Nanobody design against a Bacteroidota clan AA aspartic protease

The clan AA aspartic protease of a Bacteroidota bacterium presents a mixed surface, with charged side chains and exposed loop backbone lying beside leucine, valine and methionine. A binder has to cover the nonpolar parts while compensating any polar group that it cuts off from water. The binder here is a 126-residue nanobody. Every structure and outcome described below is a computed prediction, and none has been measured.

Target sequence: MFSKRTSINIQMLTIEDDGLHLIVDSEVNGKPCRLLIDTGASRTVFDQNRIFIFIKEGELEQHDKLSTGLGTDSMPTSSTSLSNFNIGELKIENFHAILLDLSHVNASYEKMGYSQIDGVLGSDVLNEYNAIIDYKKRKITLSKKKKK

Starting nanobody: DVQLVESGGGLVQAGGSLRVSCAASGRTSSIHAMGWFRQAPGKEREFVAAILLILKNTYYADSVKGRFTISRDSAKNTVYLQMNSLKPEDTAVYYCAAADDFDVETLARADGYDYWGQGTQVTVSS

A model of the two together, with the target as the first chain:
């Protein structure tokens, strides 16, 4: 049994006081999508302020509170289903996307003259697809796990 | 390992302001979230505020929203909690916490954090 692999160039951006940020280009619902690779984020998230580039209004699912808090919620969350989420040759259908406000990190990008990000590629996707981040070659390699 | 040291606690009159600090040391490059919890005598430890270190998002318990501000000085690996309009109900030991990874579902939960400080006492008098 063989796993399909895809290798994608990553852009390395220096952000003042934050060090090196890694950006990968992807495609969501036929539209270009810029993702910050963040191995410390457990979930892949998309910017609630930019999500309507990719989906129509009315496709949001609103969650009033975080269900796992011990009596205190930090913030209401929204989610949506992305029909197509493609990273290189990797094609993910019907991806359940959590939405967060990314205006704070995007303000840092704007200050430095960088294009904004549309989302954050987190450990859920990185682990599911056996991510290898190669700083020397400036690539991320994703592969499917072997068949069950 | 990661060590967290809080400072800046003290006695303040109701309506006053206080800033507490949390300095992180050790293997701090692995930390992606930091937060503040507090514990009043006879109560469970409760969430106060959190900040994501790369994404810079901030989160607040409803009881402190609009009065408290969490911020970070990345050059010093230090997180602050500016507490304004203090009330006697804010009296507690304030604990700094840090996590290697963050998940939105656990940011308000103590078990979402890997490292803890010793705490600093904040007392708000009438």
């Amino acid at each position: 049994m063989f796993s399909k692999r895809t290798s994608i160039n990553i852009q390395m951006l220096t952000i003042e006081d934050d060090g090196l940020h890694l950006i990968v280009d992807s495609e969501v619902n036929g539209k270009p999508c810029r993702l910050l690779i963040d191995t410390g984020a457990s979930r892949t998230v998309f910017d609630q302020n930019r999500i309507f580039i990719f989906i129509k209004e009315g496709e949001l699912e609103q969650h009033d509170k975080l269900s796992t808090g011990l009596g205190t919620d930090s913030m209401p969350t929204s989610s949506t289903s992305l029909s197509n989420f493609n990273i290189g040759e990797l094609k993910i259908e019907n991806f359940h996307a959590i939405l967060l406000d990314l205006s704070h990190v995007n303000a840092s990008y704007e200050k430095m003259g960088y294009s904004q990000i549309d989302g954050v590629l987190g450990s859920d996707v990185l682990n599911e697809y056996n991510a290898i981040i190669d700083y020397k070659k400036r690539k991320i390699t994703l592969s499917k796990k072997k068949k069950k | 390992d990661v060590q967290l040291v809080e400072s800046g606690g003290g006695l303040v009159q109701a309506g006053g302001s206080l800033r507490v600090s949390c300095a992180a040391s050790g293997r701090t490059s692995s930390i992606h979230a930091m937060g503040w919890f507090r514990q009043a005598p006879g109560k469970e430890r409760e969430f106060v505020a959190a900040i994501l270190l790369i994404l810079k998002n901030t989160y607040y318990a409803d009881s402190v929203k609009g009065r408290f501000t969490i911020s970070r000085d990345s050059a010093k690996n230090t997180v602050y909690l500016q507490m304004n309009s203090l009330k006697p109900e804010d009296t507690a030991v304030y604990y700094c916490a840090a996590a290697d990874d963050f998940d939105v579902e656990t940011l308000a939960r103590a078990d979402g954090y890997d490292y803890w400080g010793q705490g600093t006492q904040v007392t708000v008098s009438s």

Residues are numbered sequentially along each chain, without an antibody numbering scheme. All replacements are in the binder. Each variant is made from, and compared with, the parent sequence, meaning the best design so far, and only beneficial variants are carried forward.

The first variant, F102L, alters a CDR3 residue that rests against target Gly40 and Ala41 and forms backbone hydrogen bonds with target Gly40 and Ser42. The replacement is predicted to be strongly deleterious. The nanobody can no longer be placed reliably on the target, so there are no new contacts to interpret. Leucine may be a poor substitute for a flat ring against this loop.

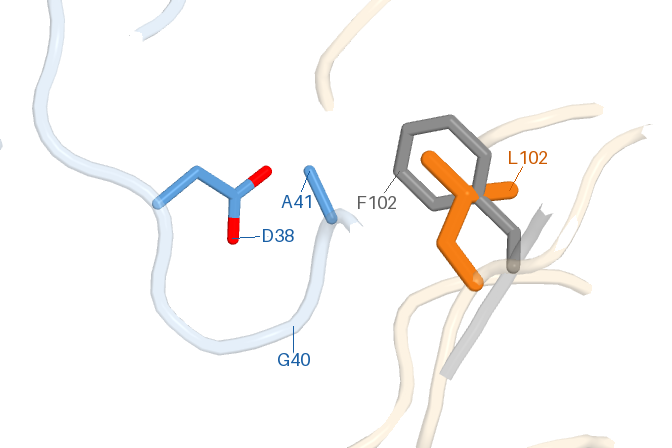
F102L is shown with the old side chain in gray, the new one in orange, and target Asp38, Gly40 and Ala41 in blue. Dashes in these pictures mark polar contacts in a single prediction; some don't hold up in repeat predictions, and the text doesn't count them.

In CDR2, L53R replaces a leucine that only grazes target Asp18. It is predicted to be about neutral. Arginine could in principle pair with the carboxylate, but it also stays at the margin, which probably explains why the added charge gains nothing.

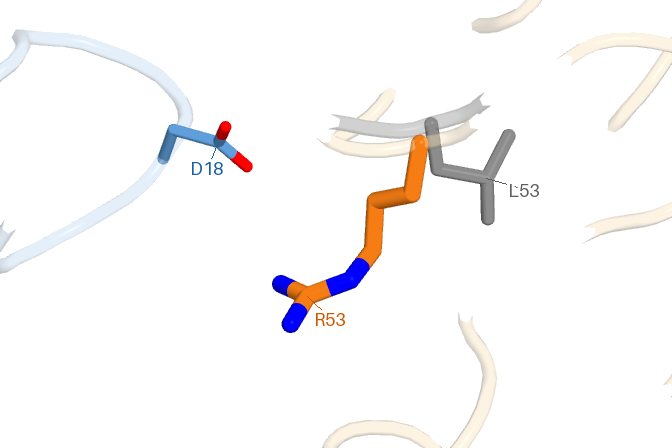
L53R is shown beside target Asp18.

E105S shortens a CDR3 glutamate that forms a salt bridge with target Arg43. The prediction is essentially neutral. Serine makes no persistent contact with the target, suggesting that the original ion pair contributes little once the cost of shedding water is paid.

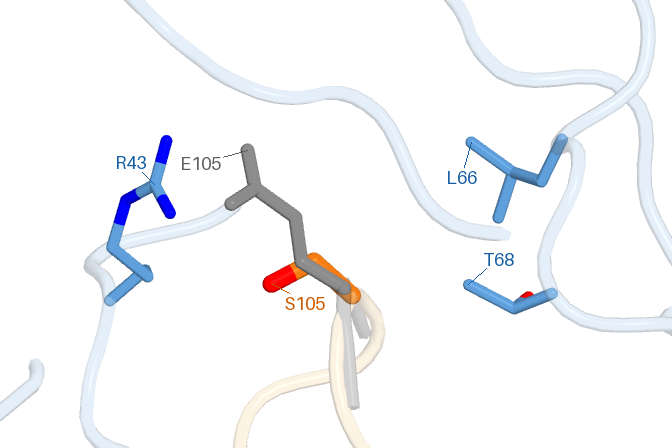
E105S is shown with target Arg43, Leu66 and Thr68.

N57L/R109K changes two loops at once. Binder Asn57 hydrogen-bonds to the backbone of target Asp101, while binder Arg109 lies against target Thr68 and Gly69. Together the replacements are predicted to be strongly deleterious, and no dependable binding arrangement emerges. Leucine's side chain cannot supply the asparagine's hydrogen bond, which is one possible cause, but the two effects cannot be separated.

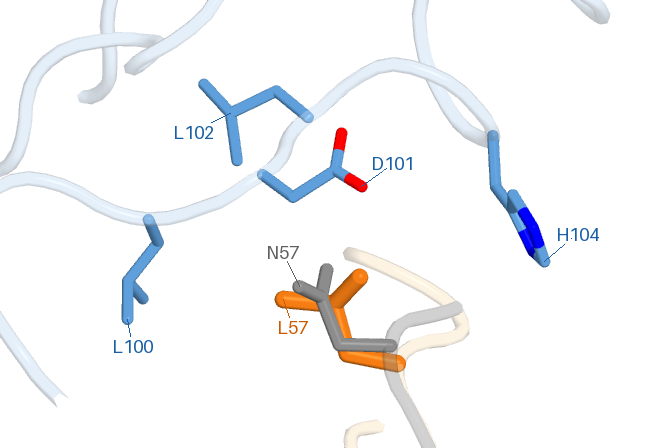
N57L is shown with target Leu100, Asp101, Leu102 and His104.

F102Y adds a hydroxyl to the ring that sits on target Gly40 and Ala41. This variant is predicted to be beneficial and becomes the parent sequence. Binder Tyr102 preserves the packing and backbone hydrogen bonds of phenylalanine and adds a hydrogen bond to target Asp38. The likely advantage is that the carboxylate gains a partner while the ring keeps its fit.

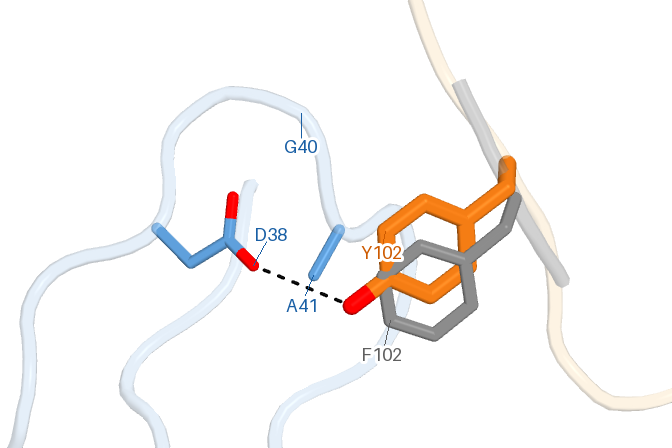
F102Y is shown with target Asp38, Gly40 and Ala41.

Y102P/L107G replaces that tyrosine, with its bonds to target Asp38, Gly40 and Ser42, and a CDR3 leucine that has no consistent target contact. The predicted effect is strongly deleterious, leaving the complex without a trustworthy geometry. Proline lacks both the aromatic ring and a backbone NH, and glycine may loosen the loop, so either could contribute.

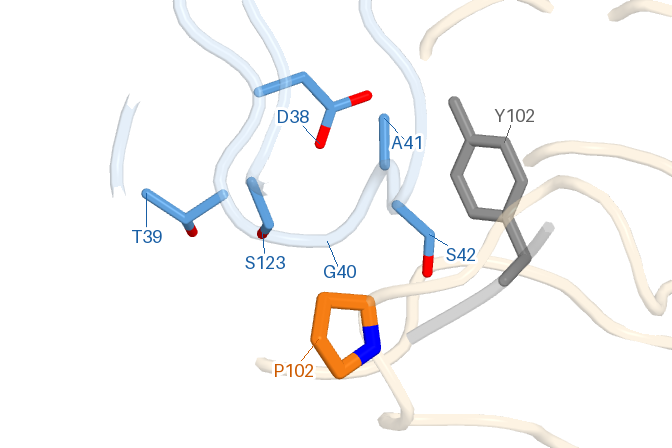
Y102P is overlaid on the parent's pose, near target Asp38, Gly40, Ala41 and Ser42.

Y59V puts a smaller side chain in CDR2, where the parent's tyrosine just brushes target Leu100. It is predicted to be roughly neutral. Valine contacts target Met75, and binder Ser74 comes against target Asp17. The large ring appears dispensable here, although the new contacts bring no net gain.

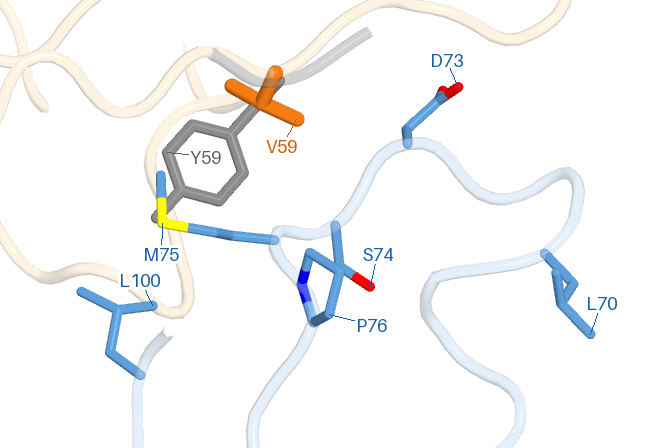
Y59V is shown with target Leu70, Met75, Pro76 and Leu100.

K56E reverses the charge of a CDR2 lysine that pairs with target Asp18 and hydrogen-bonds to target Ser108. The reversal is predicted to be about neutral. Glutamate makes only glancing contact with target His104 and Ser108, and binder Leu55 loses its contact with target Val105. The lysine's interactions therefore seem to carry little weight.

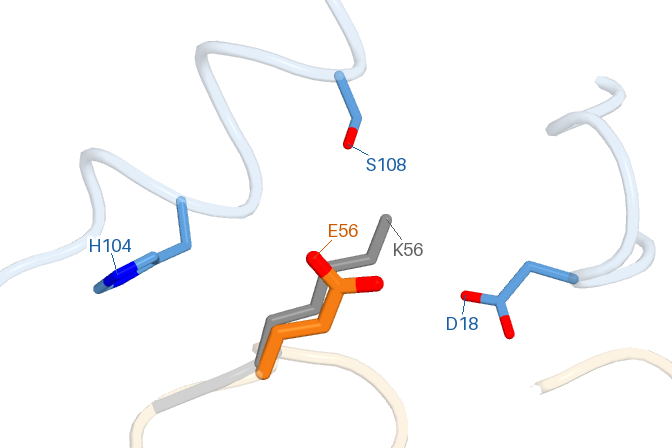
K56E is shown with target Asp18, His104 and Ser108.

In CDR1, H32L replaces a histidine lying against target Gly40. This replacement is predicted to be deleterious. Leucine still touches that glycine, while binder Lys56 switches its salt bridge from target Asp18 to Glu16 and binder Ala108 reaches target Asp73. These contacts do not clearly explain the loss, though histidine's flat, polar ring may suit the exposed backbone better.

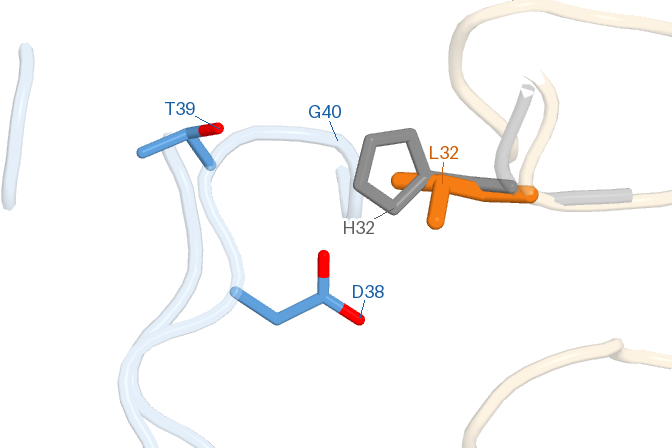
H32L is shown with target Asp38, Thr39 and Gly40.

D103N removes the charge from a CDR3 aspartate resting on target Ser42. The predicted result is close to neutral. Asparagine keeps the contact, although binder Leu55 parts from target Val105. In this parent sequence, the negative charge seems unnecessary.

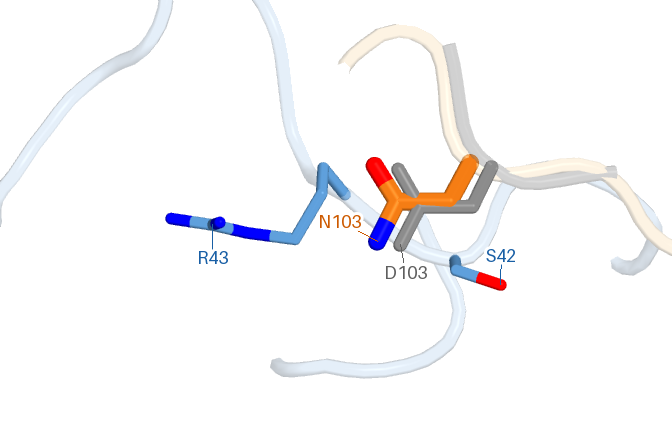
D103N is shown with target Ser42 and Arg43.

E105L exchanges the glutamate paired with target Arg43 for a nonpolar residue. It is predicted to be beneficial and joins F102Y in the parent sequence. Leucine lies against the arginine, and binder Asp103 now both contacts it and takes over the salt bridge. Since serine brings no gain at this position, removing the charge alone is probably insufficient. The benefit may come from covering the arginine while a neighbor satisfies its charge.

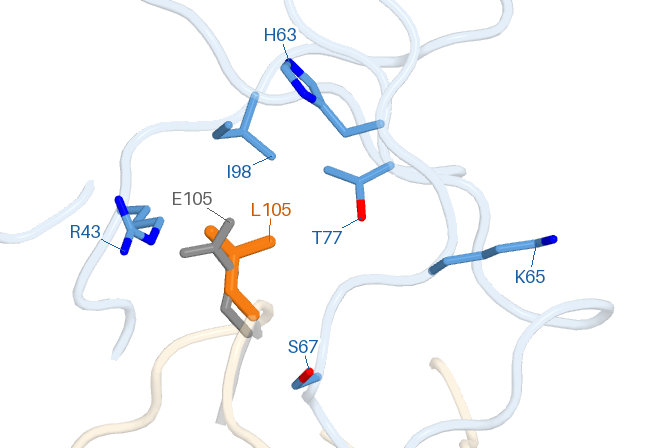
E105L is shown with target Arg43, His63, Lys65 and Ile98.

D101A trims a CDR3 aspartate that touches target Gly40. The variant is predicted to be essentially neutral. Alanine makes the same contact, which implies that the carboxylate is not needed for it.

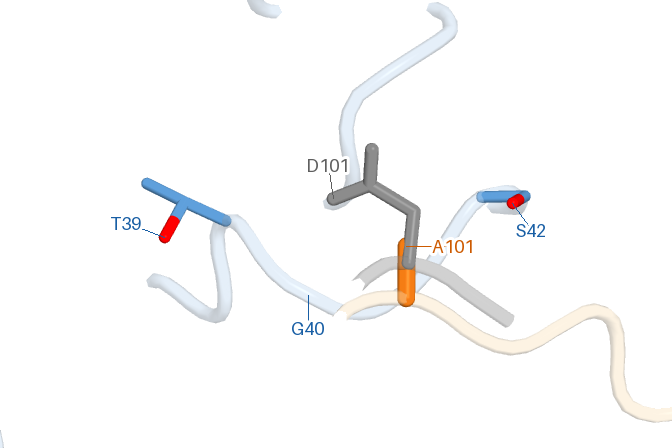
D101A is shown with target Thr39, Gly40 and Ser42.

Y59L/D100L introduces two leucines. In the current parent, binder Tyr59 rests on target Met75, and binder Asp100 scarcely reaches target Gly40. The pair is predicted to be beneficial, and both replacements enter the parent sequence. Each leucine has much the same contacts as its predecessor, but binder Leu52 and Asn57 now close in on target Met75. Binder Tyr102 also gains packing against target Asp38, while binder Asp101 leaves target Gly40. A snugger fit around the methionine is a plausible reason, though neither replacement can be credited alone.

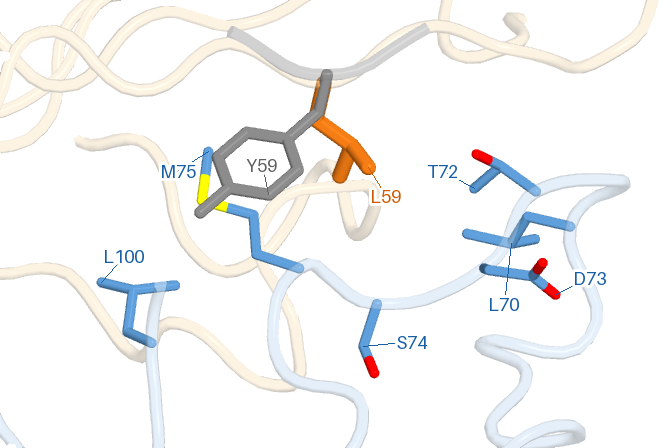
Y59L is shown with target Leu70, Thr72, Met75 and Leu100.

Y102K substitutes a flexible cation for the ring that covers target Asp38, Gly40 and Ala41 and hydrogen-bonds to the aspartate. The prediction is strongly deleterious. Lysine retains the backbone pairing with target Gly40 and Ser42, but loses the packing and forms no salt bridge with Asp38. Other contacts rearrange, with binder Val104 meeting target Met75 as binder Leu52 and Asn57 leave it. Backbone bonds and a complementary charge apparently cannot stand in for the ring.

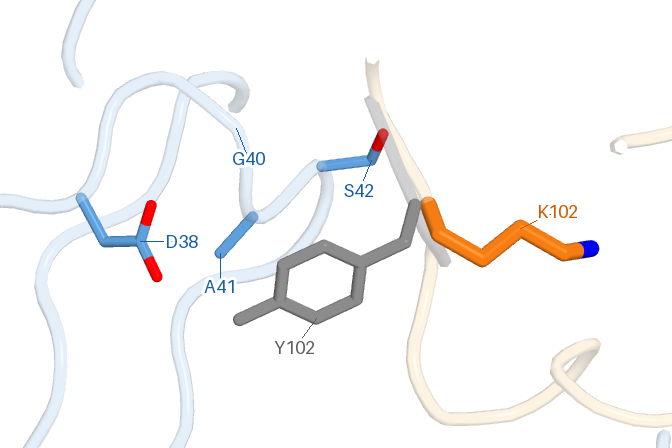
Y102K is shown with target Asp38, Gly40, Ala41 and Ser42.

Y102W/V104L enlarges both the tyrosine bonded to target Asp38 and a CDR3 valine that touches target Pro76. This combination is predicted to be deleterious. Tryptophan keeps the backbone bonds and the contact with target Ala41, but gives up the Asp38 interactions and the packing on Gly40. Binder Leu104 meets target Met75 and Leu100, while binder Leu52 and Asn57 lose the methionine. The indole may fit poorly, or the leucine may crowd CDR2.

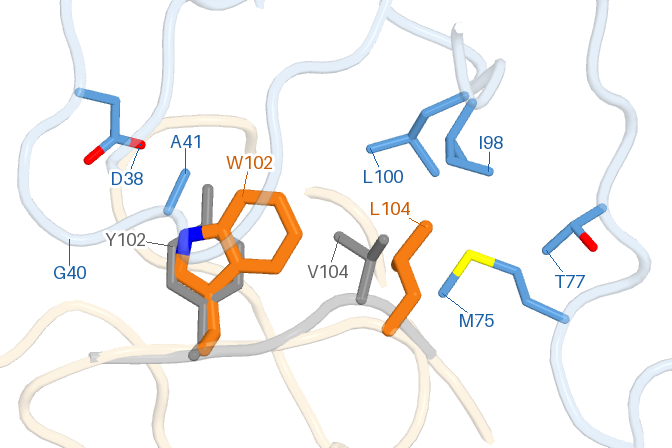
Y102W/V104L is shown with target Asp38, Gly40, Ala41, Met75 and Leu100.

L100F/D103P alters binder Leu100, which skims target Gly40, and binder Asp103, which contacts target Ser42 and forms the salt bridge with target Arg43. The variant is predicted to be strongly deleterious. Phenylalanine remains peripheral, while proline loses the arginine and hardly reaches the serine. Framework Tyr60 and Asp62 also lose their bonds to target Thr72 and Gly71. Proline could distort the binder backbone beside Tyr102, but a cost from the phenylalanine cannot be excluded.

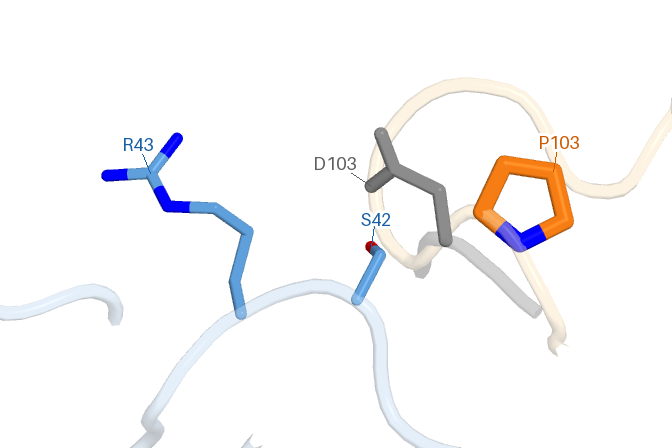
D103P is shown with target Ser42 and Arg43.

K56Q/Y102F removes the charge paired with target Asp18 and the hydroxyl bonded to target Asp38. Overall it is predicted to be about neutral. Glutamine lies against target His104 and hydrogen-bonds to target Ser108, and phenylalanine keeps the tyrosine's contacts except those with Asp38. Binder Val104 gains backbone hydrogen bonds with target Ser74 and Met75, while the framework bonds to target Gly71 and Thr72 disappear. Because F102Y alone is favorable in an earlier parent, the new contacts may be offsetting the missing hydroxyl.

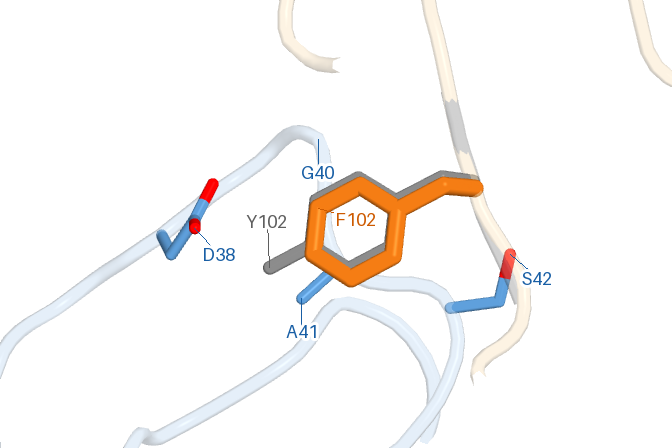
Y102F is shown with target Asp38, Gly40, Ala41 and Ser42.

L105F enlarges the leucine that lies on target Arg43 and Pro76. Its predicted effect is roughly neutral. Phenylalanine keeps both contacts and extends to target Ile98. Elsewhere, binder Leu55 gains target Leu102, and binder Tyr102 loses its packing on target Asp38. The position seems to accept either nonpolar side chain, with no reward for extra bulk.

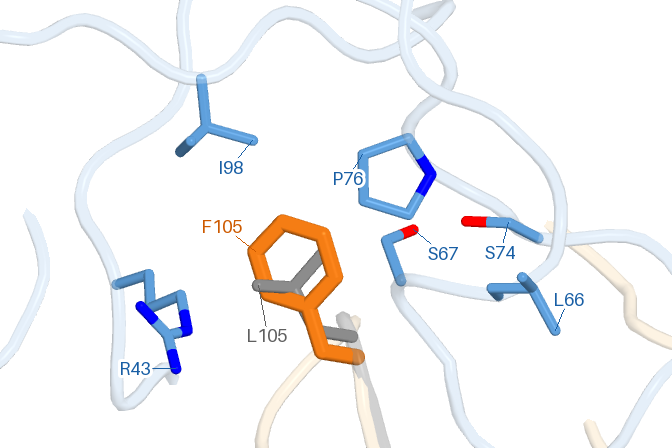
L105F is shown with target Arg43, Leu66, Pro76 and Ile98.

The best design overall carries Y59L/D100L/F102Y/E105L. Relative to the starting nanobody, this set is predicted to be strongly beneficial, and its interface is modelled with confidence.

Final nanobody: DVQLVESGGGLVQAGGSLRVSCAASGRTSSIHAMGWFRQAPGKEREFVAAILLILKNTLYADSVKGRFTISRDSAKNTVYLQMNSLKPEDTAVYYCAAALDYDVLTLARADGYDYWGQGTQVTVSS

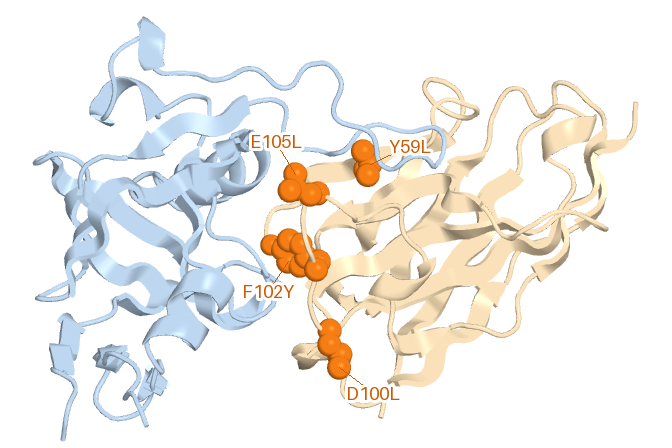
The final complex is shown with the target in pale blue, the binder in pale orange, and side chains that differ from the start as orange spheres.

Against this target, the predictions favor above all an aromatic ring at binder position 102, lying on target Gly40 and Ala41 while its backbone pairs with Gly40 and Ser42. Tyrosine is preferred, probably because it also bonds to target Asp38, and phenylalanine is the nearest alternative. At target Arg43, the favored arrangement is leucine or phenylalanine at binder position 105, with binder Asp103 supplying the countercharge. Target Met75 is covered by binder Leu52, Asn57, Leu59 and Leu107, although the leucines at binder positions 59 and 100 are supported only as a pair. Histidine is preferred to leucine at binder position 32, whereas charge changes at binder positions 53, 56 and 101 make little predicted difference.

The clearest choices to avoid are leucine and lysine at binder position 102. The predictions also disfavor the variants with proline at binder position 102 or 103, as well as Y102W/V104L and N57L/R109K, with the caution that each of these results comes from two replacements made together.